# Reshaping a minibinder against an HTH cro/C1-type domain-containing protein

The starting design is a helical minibinder of 65 residues: SDEEEDRYVDEFFDRLEEELEERGLSREEIHGAFIEEFLDTVPPQSGMSVDDAVRAVIDYIERNR

Its target is an HTH cro/C1-type domain-containing protein: MSTTPGTALDNQLRRLRFEHGEMTQDALARAVGITRQTIVALEGGRYAPSLELAMRIADVFGRRVDEVFYWRNGSPPPPKI

Co-folded model of the target and the binder:
């Protein structure tokens, strides 16, 4: 069986951290109250964040959620039934 | 170190993805809020191995299906 992708979402965390004073992954994690490991997993696209976490991250950067996390292909994949 | 943490995260998800695939479980079984709580509280501080961490997550998923 082939490996599936981690999430259908892409993100701009690396770019936004750099633009936001070259913020480290650890600094972002502290700002939103999670571990660095969770930021590493998010930035690497390993899982989709909870809505609350996505909103907290967007607030750190002063951006809309959809400027930070968005569908990789521009639209959601079909729901799994 | 950062390198050790990065390696742990990659290995954890690689192994978790393999276990999900073997069991015919979808990536939708990986709930964001659960993963966030798990990564925040258990594996780095406990010294828990990747294998033990993956087993704990799989057990949780199967109990809550």
């Amino acid at each position: 069986m082939s490996t599936t992708p981690g999430t259908a979402l892409d993100n701009q965390l690396r770019r936004l951290r750099f633009e936001h004073g070259e913020m480290t992954q650890d600094a972002l994690a502290r700002a939103v109250g999670i571990t660095r490991q969770t930021i590493v997993a998010l930035e690497g696209g390993r899982y989709a964040p909870s809505l609350e976490l996505a909103m907290r991250i967007a607030d750190v950067f002063g951006r809309r959620v959809d400027e930070v996390f968005y569908w990789r292909n521009g639209s959601p994949p079909p729901p799994k039934i | 170190s950062d390198e050790e943490e990065d390696r742990y995260v990659d290995e954890f998800f690689d192994r978790l993805e393999e276990e999900l695939e073997e069991r015919g479980l979808s990536r939708e079984e990986i709930h964001g809020a659960f993963i966030e709580e798990f990564l925040d509280t258990v594996p780095p501080q406990s010294g828990m191995s990747v294998d033990d961490a993956v087993r704990a997550v799989i057990d949780y998923i199967e109990r809550n299906r």

Binder helix 1 offers D2, E5 and D6 to target R36, and D10, D14 and E17 to target R46. Amid these salt bridges, binder V9 rests on target Q37, V40 and A41, and binder F13 on target A41, R46 and Y47. From helix 2, binder E36 hydrogen-bonds to target Y47 and S50, including the S50 backbone. All structures and outcomes here are computed rather than measured.

## F13Q, E21Y and P44V

Suppose F13Q, E21Y and P44V are present. Is predicted binding poorer?

Result: Yes, far poorer. The candidate has no reliable placement on the target. Glutamine removes binder F13's aromatic ring, a plausible cause, but valine also replaces a loop proline that meets target Q37, so the blame cannot be assigned.

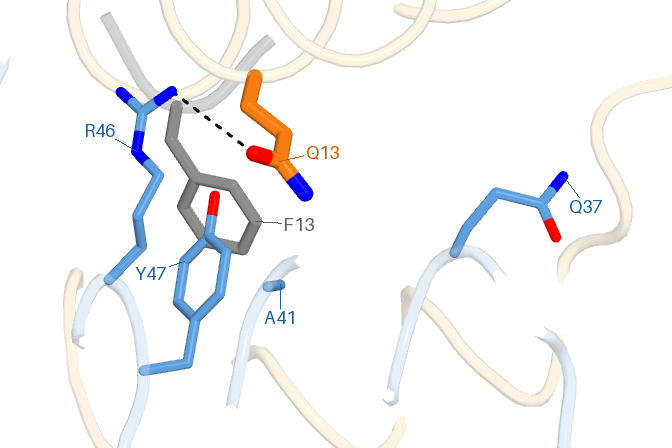
Binder F13Q, with the old side chain gray, the new one orange, and target Q37, A41, R46 and Y47 blue. These views use one predicted model apiece and draw its polar contacts as dashes; a bond that most other predictions lack is treated as absent in the text.

## E21L and L39E

How does predicted affinity change with E21L and L39E?

Result: It falls. Binder position 21 makes no lasting contact either way. Binder E39 hydrogen-bonds to target S50, whereas leucine rested on target T38, and the pose shifts. New contacts form, but apparently do not repay the lost links from binder E17 to target R46 and binder E36 to target Y47.

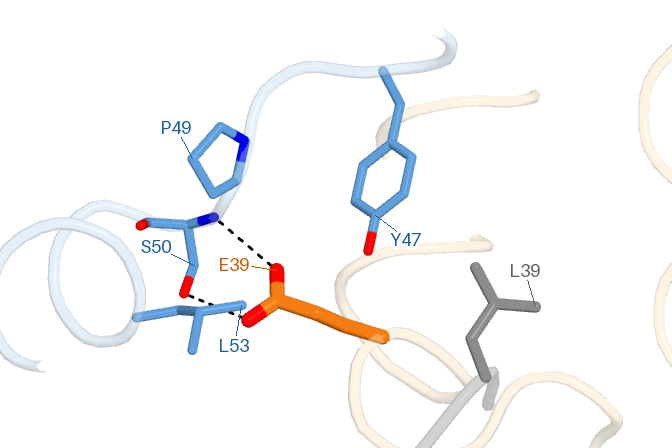
Binder L39E near target Y47, P49, S50 and L53, with the old binder laid onto the new pose.

## F13Y and I35G

Is modelled binding tighter or looser after F13Y and I35G?

Result: Much looser. No dependable pose emerges. Both original residues lean on target Y47. Tyrosine adds a hydroxyl that may not fit, while glycine removes a side chain and may weaken helix 2; either could be responsible.

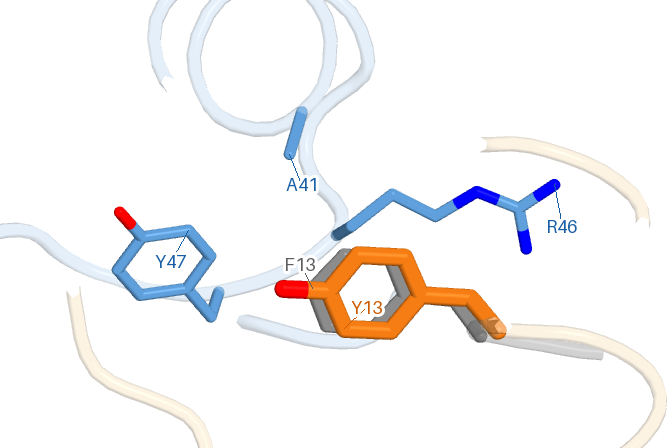
Binder F13Y beside target A41, R46 and Y47.

## V9L

Can V9L be regarded as beneficial for predicted engagement of the target?

Result: Yes, it is beneficial, and this becomes the best design so far. Leucine meets the same target residues as valine: Q37, V40 and A41. Its extra carbon may fill that patch better, and leucine generally suits a helix better than valine does.

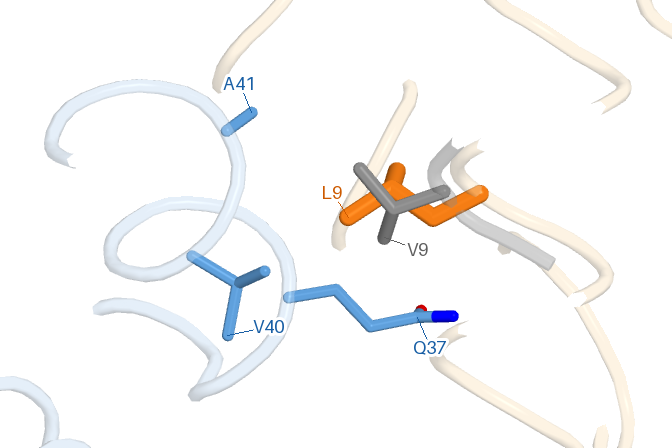
Binder V9L with target Q37, V40 and A41.

## S26T and G32P

Do S26T and G32P make the V9L design a better binder in the prediction?

Result: No, a worse one. Binder P32 presses on target P49 and S50, which glycine only grazed, but proline may strain helix 2. Binder position 26 also eases off target K80, and binder E17 loses its salt bridge to target R46.

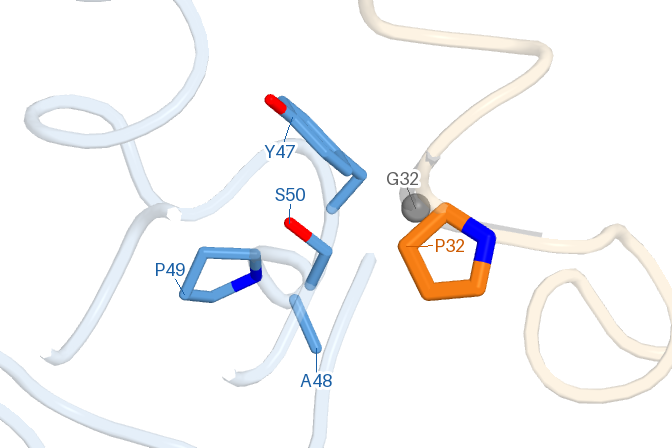
Binder G32P near target Y47, A48, P49 and S50.

## R27P, E28S and I35M

Could you tell me whether R27P, E28S and I35M improve predicted affinity?

Result: Yes, it improves, and all three join V9L in the best design so far. Binder P27 keeps contact with target G6 but gives up T7 and A8, while binder M35 stays on target Y47. Binder position 28 leaves target K80, which gains a hydrogen bond to binder G24's backbone. Proline may stiffen the loop usefully, though no mutation is isolated.

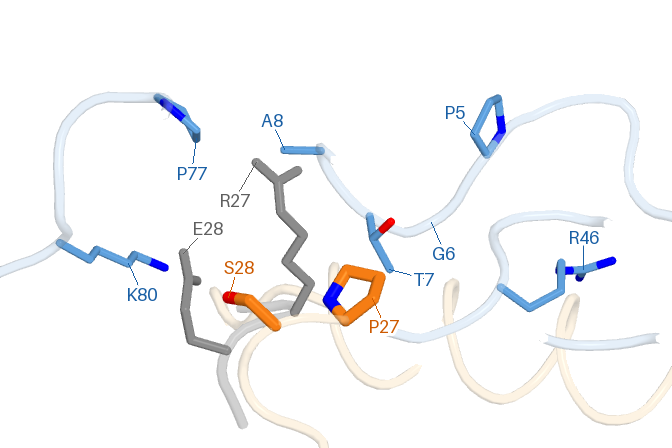
Binder R27P and E28S with target G6, T7, A8 and K80.

## P27L and L39M

Suppose P27L and L39M are added. Do we expect a poorer binder?

Result: Yes, a far poorer one is predicted. Binder L27 still meets target G6, but position 39 moves from target T38 to Q37, and binder E36 loses its hydrogen bond to target Y47. A looser loop or a disturbed helix 2 could explain the drop.

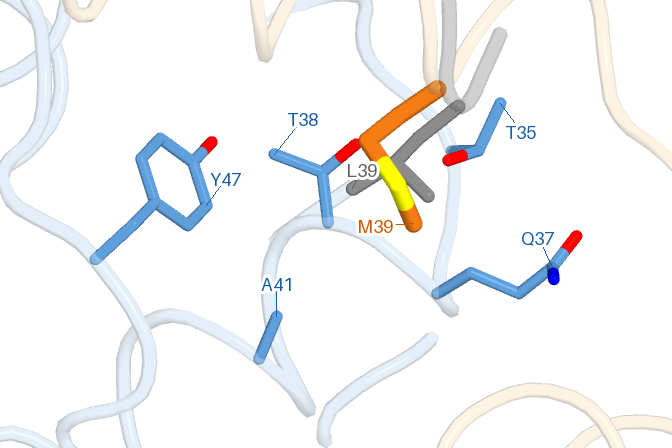
Binder L39M among target T35, Q37, T38, A41 and Y47.

## E36M

What happens to predicted affinity with E36M?

Result: It falls sharply. This mutation alone leaves the binder without a credible pose. Methionine could offer packing against target Y47 and L53, but cannot reproduce glutamate's hydrogen bonds to target Y47 and S50, which suggests those bonds anchor helix 2.

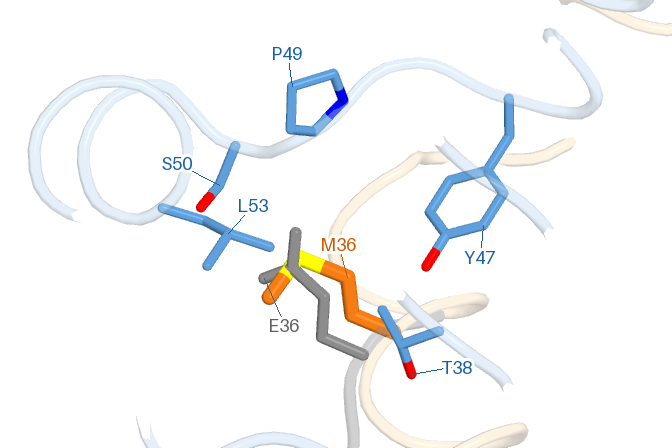
Binder E36M beside target Y47, S50 and L53.

## Q45E

Tighter or looser predicted binding after Q45E?

Result: Neither, really, and the mutation is not kept. Neither side chain holds a lasting target contact from this binder loop. Binder G24's hydrogen bond to target K80 disappears at little apparent cost.

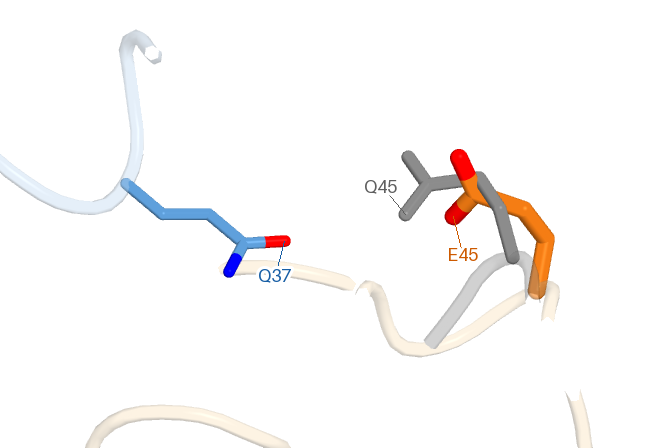
Binder Q45E with target Q37.

## E36D

Can E36D be counted as beneficial for modelled binding?

Result: No, it is inconsequential, and the best design so far keeps E36. Aspartate is shorter, yet preserves the hydrogen bonds to target Y47 and S50, backbone included. It stops packing against target Y47 as binder F13 and L39 start to. Either carboxylate seems to serve.

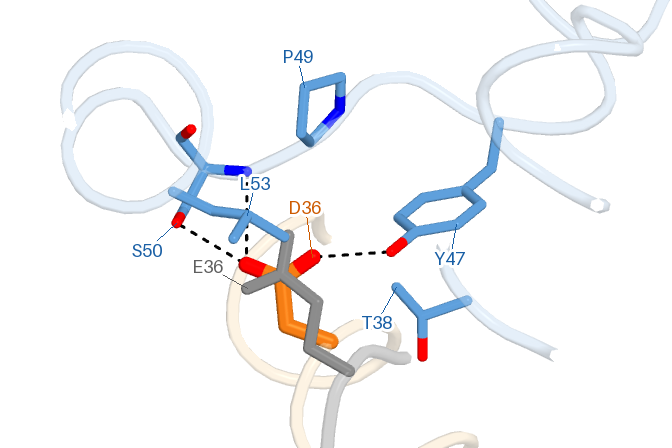
Binder E36D beside target Y47, S50 and L53.

## D2Q, M35K and E36M

Do D2Q, M35K and E36M make a better predicted binder?

Result: No, a far worse one. Its placement becomes uncertain, as with E36M alone. Removing binder D2's charge beside target R36 and putting lysine against target Y47 may also hurt, but E36M masks their effects.

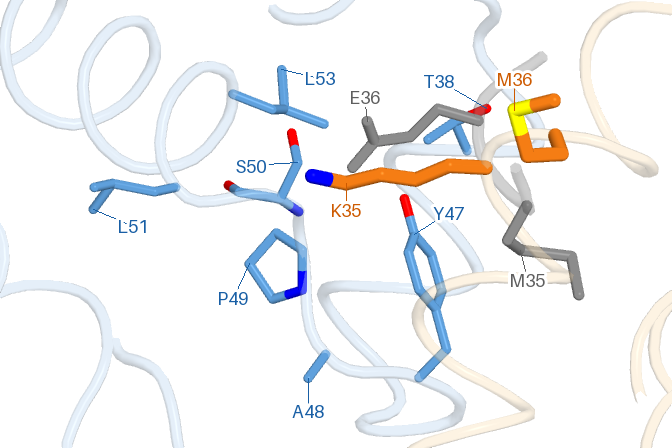
Binder E36M and M35K near target Y47, S50 and L53, with the candidate laid onto the earlier pose.

## E29D and E36D

Would you tell me whether E29D and E36D improve computed affinity?

Result: Yes, it improves, and both enter the best design so far. Binder D29 forms a salt bridge with target K80, which glutamate only brushed. Binder D36 preserves the hydrogen bonds, and binder L39's backbone gains one to target T35. Since E36D alone changes little, E29D probably supplies the gain, by itself or in partnership.

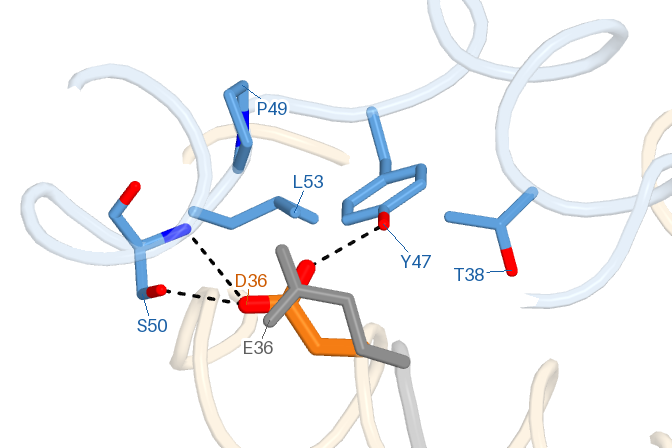
Binder E36D with target T38, Y47, P49, S50 and L53.

## D36N and Q45N

Suppose D36N and Q45N are introduced. Is modelled binding poorer?

Result: Yes, much poorer. Binder N36 still hydrogen-bonds to target Y47 and S50 but loses the S50 backbone. A neutral amide is a weaker acceptor than a carboxylate, making D36N the likelier cause, since binder position 45 only skims the target before and after.

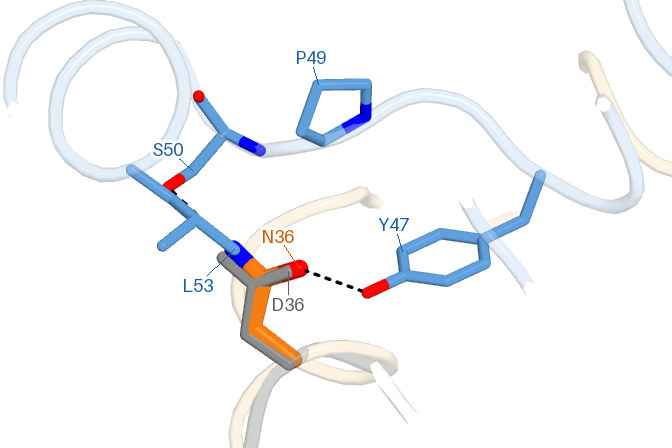
Binder D36N beside target Y47, P49, S50 and L53.

## D36P and L39E

How does predicted affinity respond to D36P and L39E?

Result: It falls steeply. No trustworthy pose remains. Proline removes the carboxylate facing target S50 and may bend helix 2, while glutamate puts charge where leucine lay against target T38 and Y47. Their effects cannot be separated.

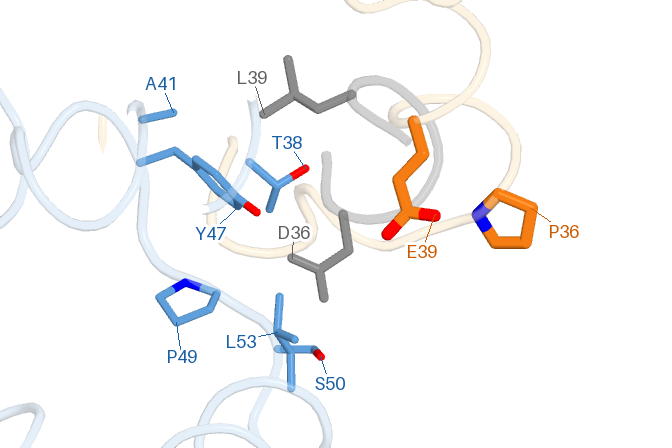
Binder D36P and L39E near target T38, Y47 and S50, with the candidate laid onto the earlier pose.

## Q45E and A56I

Is binding expected to be tighter or looser after Q45E and A56I?

Result: Tighter, and both are carried into the best design so far. Neither new residue holds a lasting target contact, so the contacts do not explain it. Q45E alone is neutral in an earlier design, which hints that isoleucine helps within binder helix 3, but A56I is never tested alone.

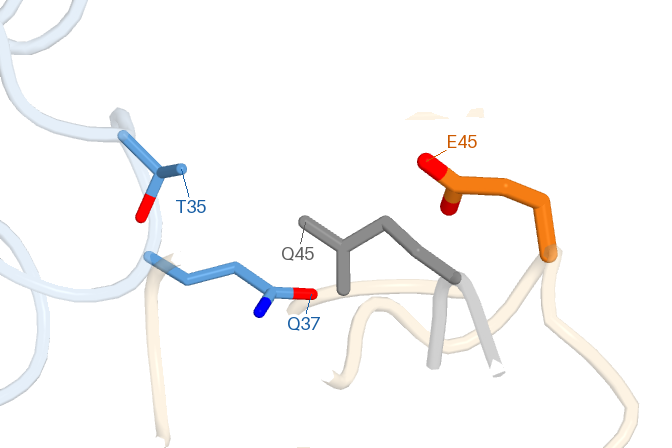
Binder Q45E with target T35 and Q37.

## G32P and D40N

Can G32P and D40N be regarded as beneficial for predicted engagement?

Result: No, together they are detrimental. Binder N40 keeps aspartate's contacts and adds hydrogen bonds to target T35 and T38, while binder P32 again meets target P49 and S50. Both candidates carrying G32P fare worse, so helix strain may outweigh the added contacts.

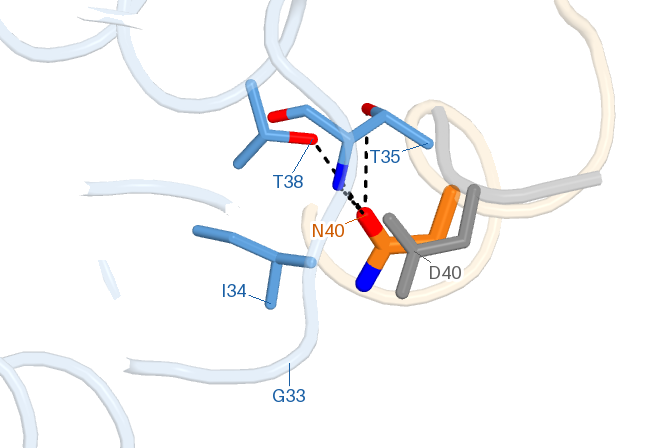
Binder D40N near target G33, I34, T35 and T38.

## D10F and D36N

Do D10F and D36N make this a better binder in the model?

Result: No, a far worse one. Binder position 10 trades its salt bridge with target R46 for packing on target V40, and binder N36 loses the target's S50 backbone and L53. Either lost charge may matter, and both candidates carrying D36N fall far.

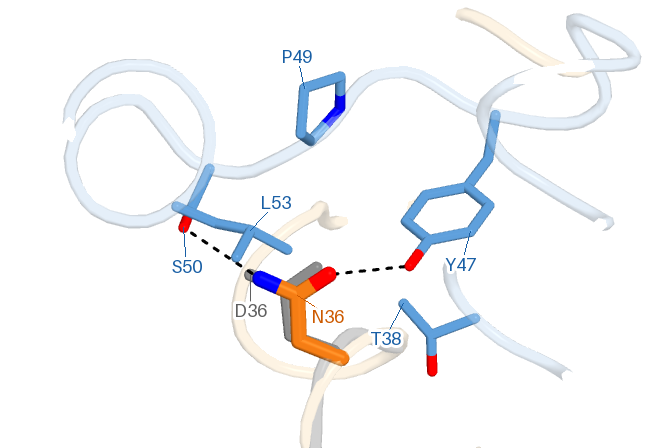
Binder D36N with target T38, Y47, P49, S50 and L53.

## The resulting design

The overall best carries V9L, R27P, E28S, E29D, I35M, E36D, Q45E and A56I. It is predicted to bind far better than the start, with a confidently modelled interface.

Its sequence is: SDEEEDRYLDEFFDRLEEELEERGLSPSDIHGAFMDEFLDTVPPESGMSVDDAVRIVIDYIERNR

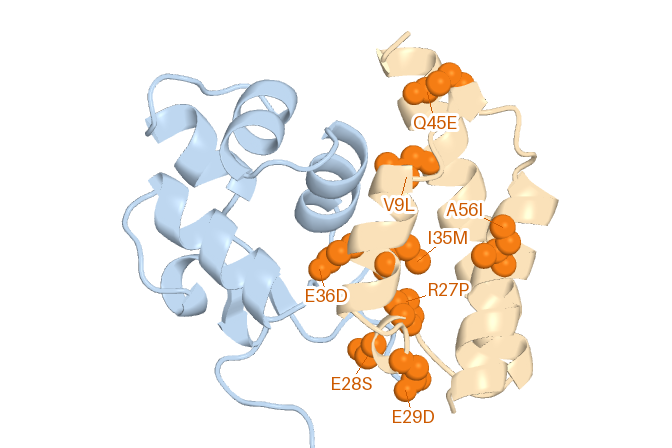
The whole complex, with the target pale blue, the binder pale orange, and side chains that differ from the start as orange spheres.

## What does this target want from a binder?

The predictions most clearly favor a carboxylate at binder position 36, aspartate or glutamate, to hydrogen-bond with target Y47 and S50. Along helix 1, the favored design keeps acids at 2, 5 and 6 for target R36 and at 10, 14 and 17 for target R46, though none is tested alone. Between them, leucine beats valine at 9, and phenylalanine stays at 13.

The predictions also favor designs with hydrophobic side chains at binder 35 and 39, against target Y47 and T38, and aspartate at binder 29 for target K80. Binder P27 on target G6 and binder D40 on target I34 and T35 complete the interface.

They disfavor methionine at binder 36. On the weaker evidence of combined mutations, they also argue against asparagine or proline there, proline at 32, glycine at 35, and the tested replacements of binder D10, F13 and L39.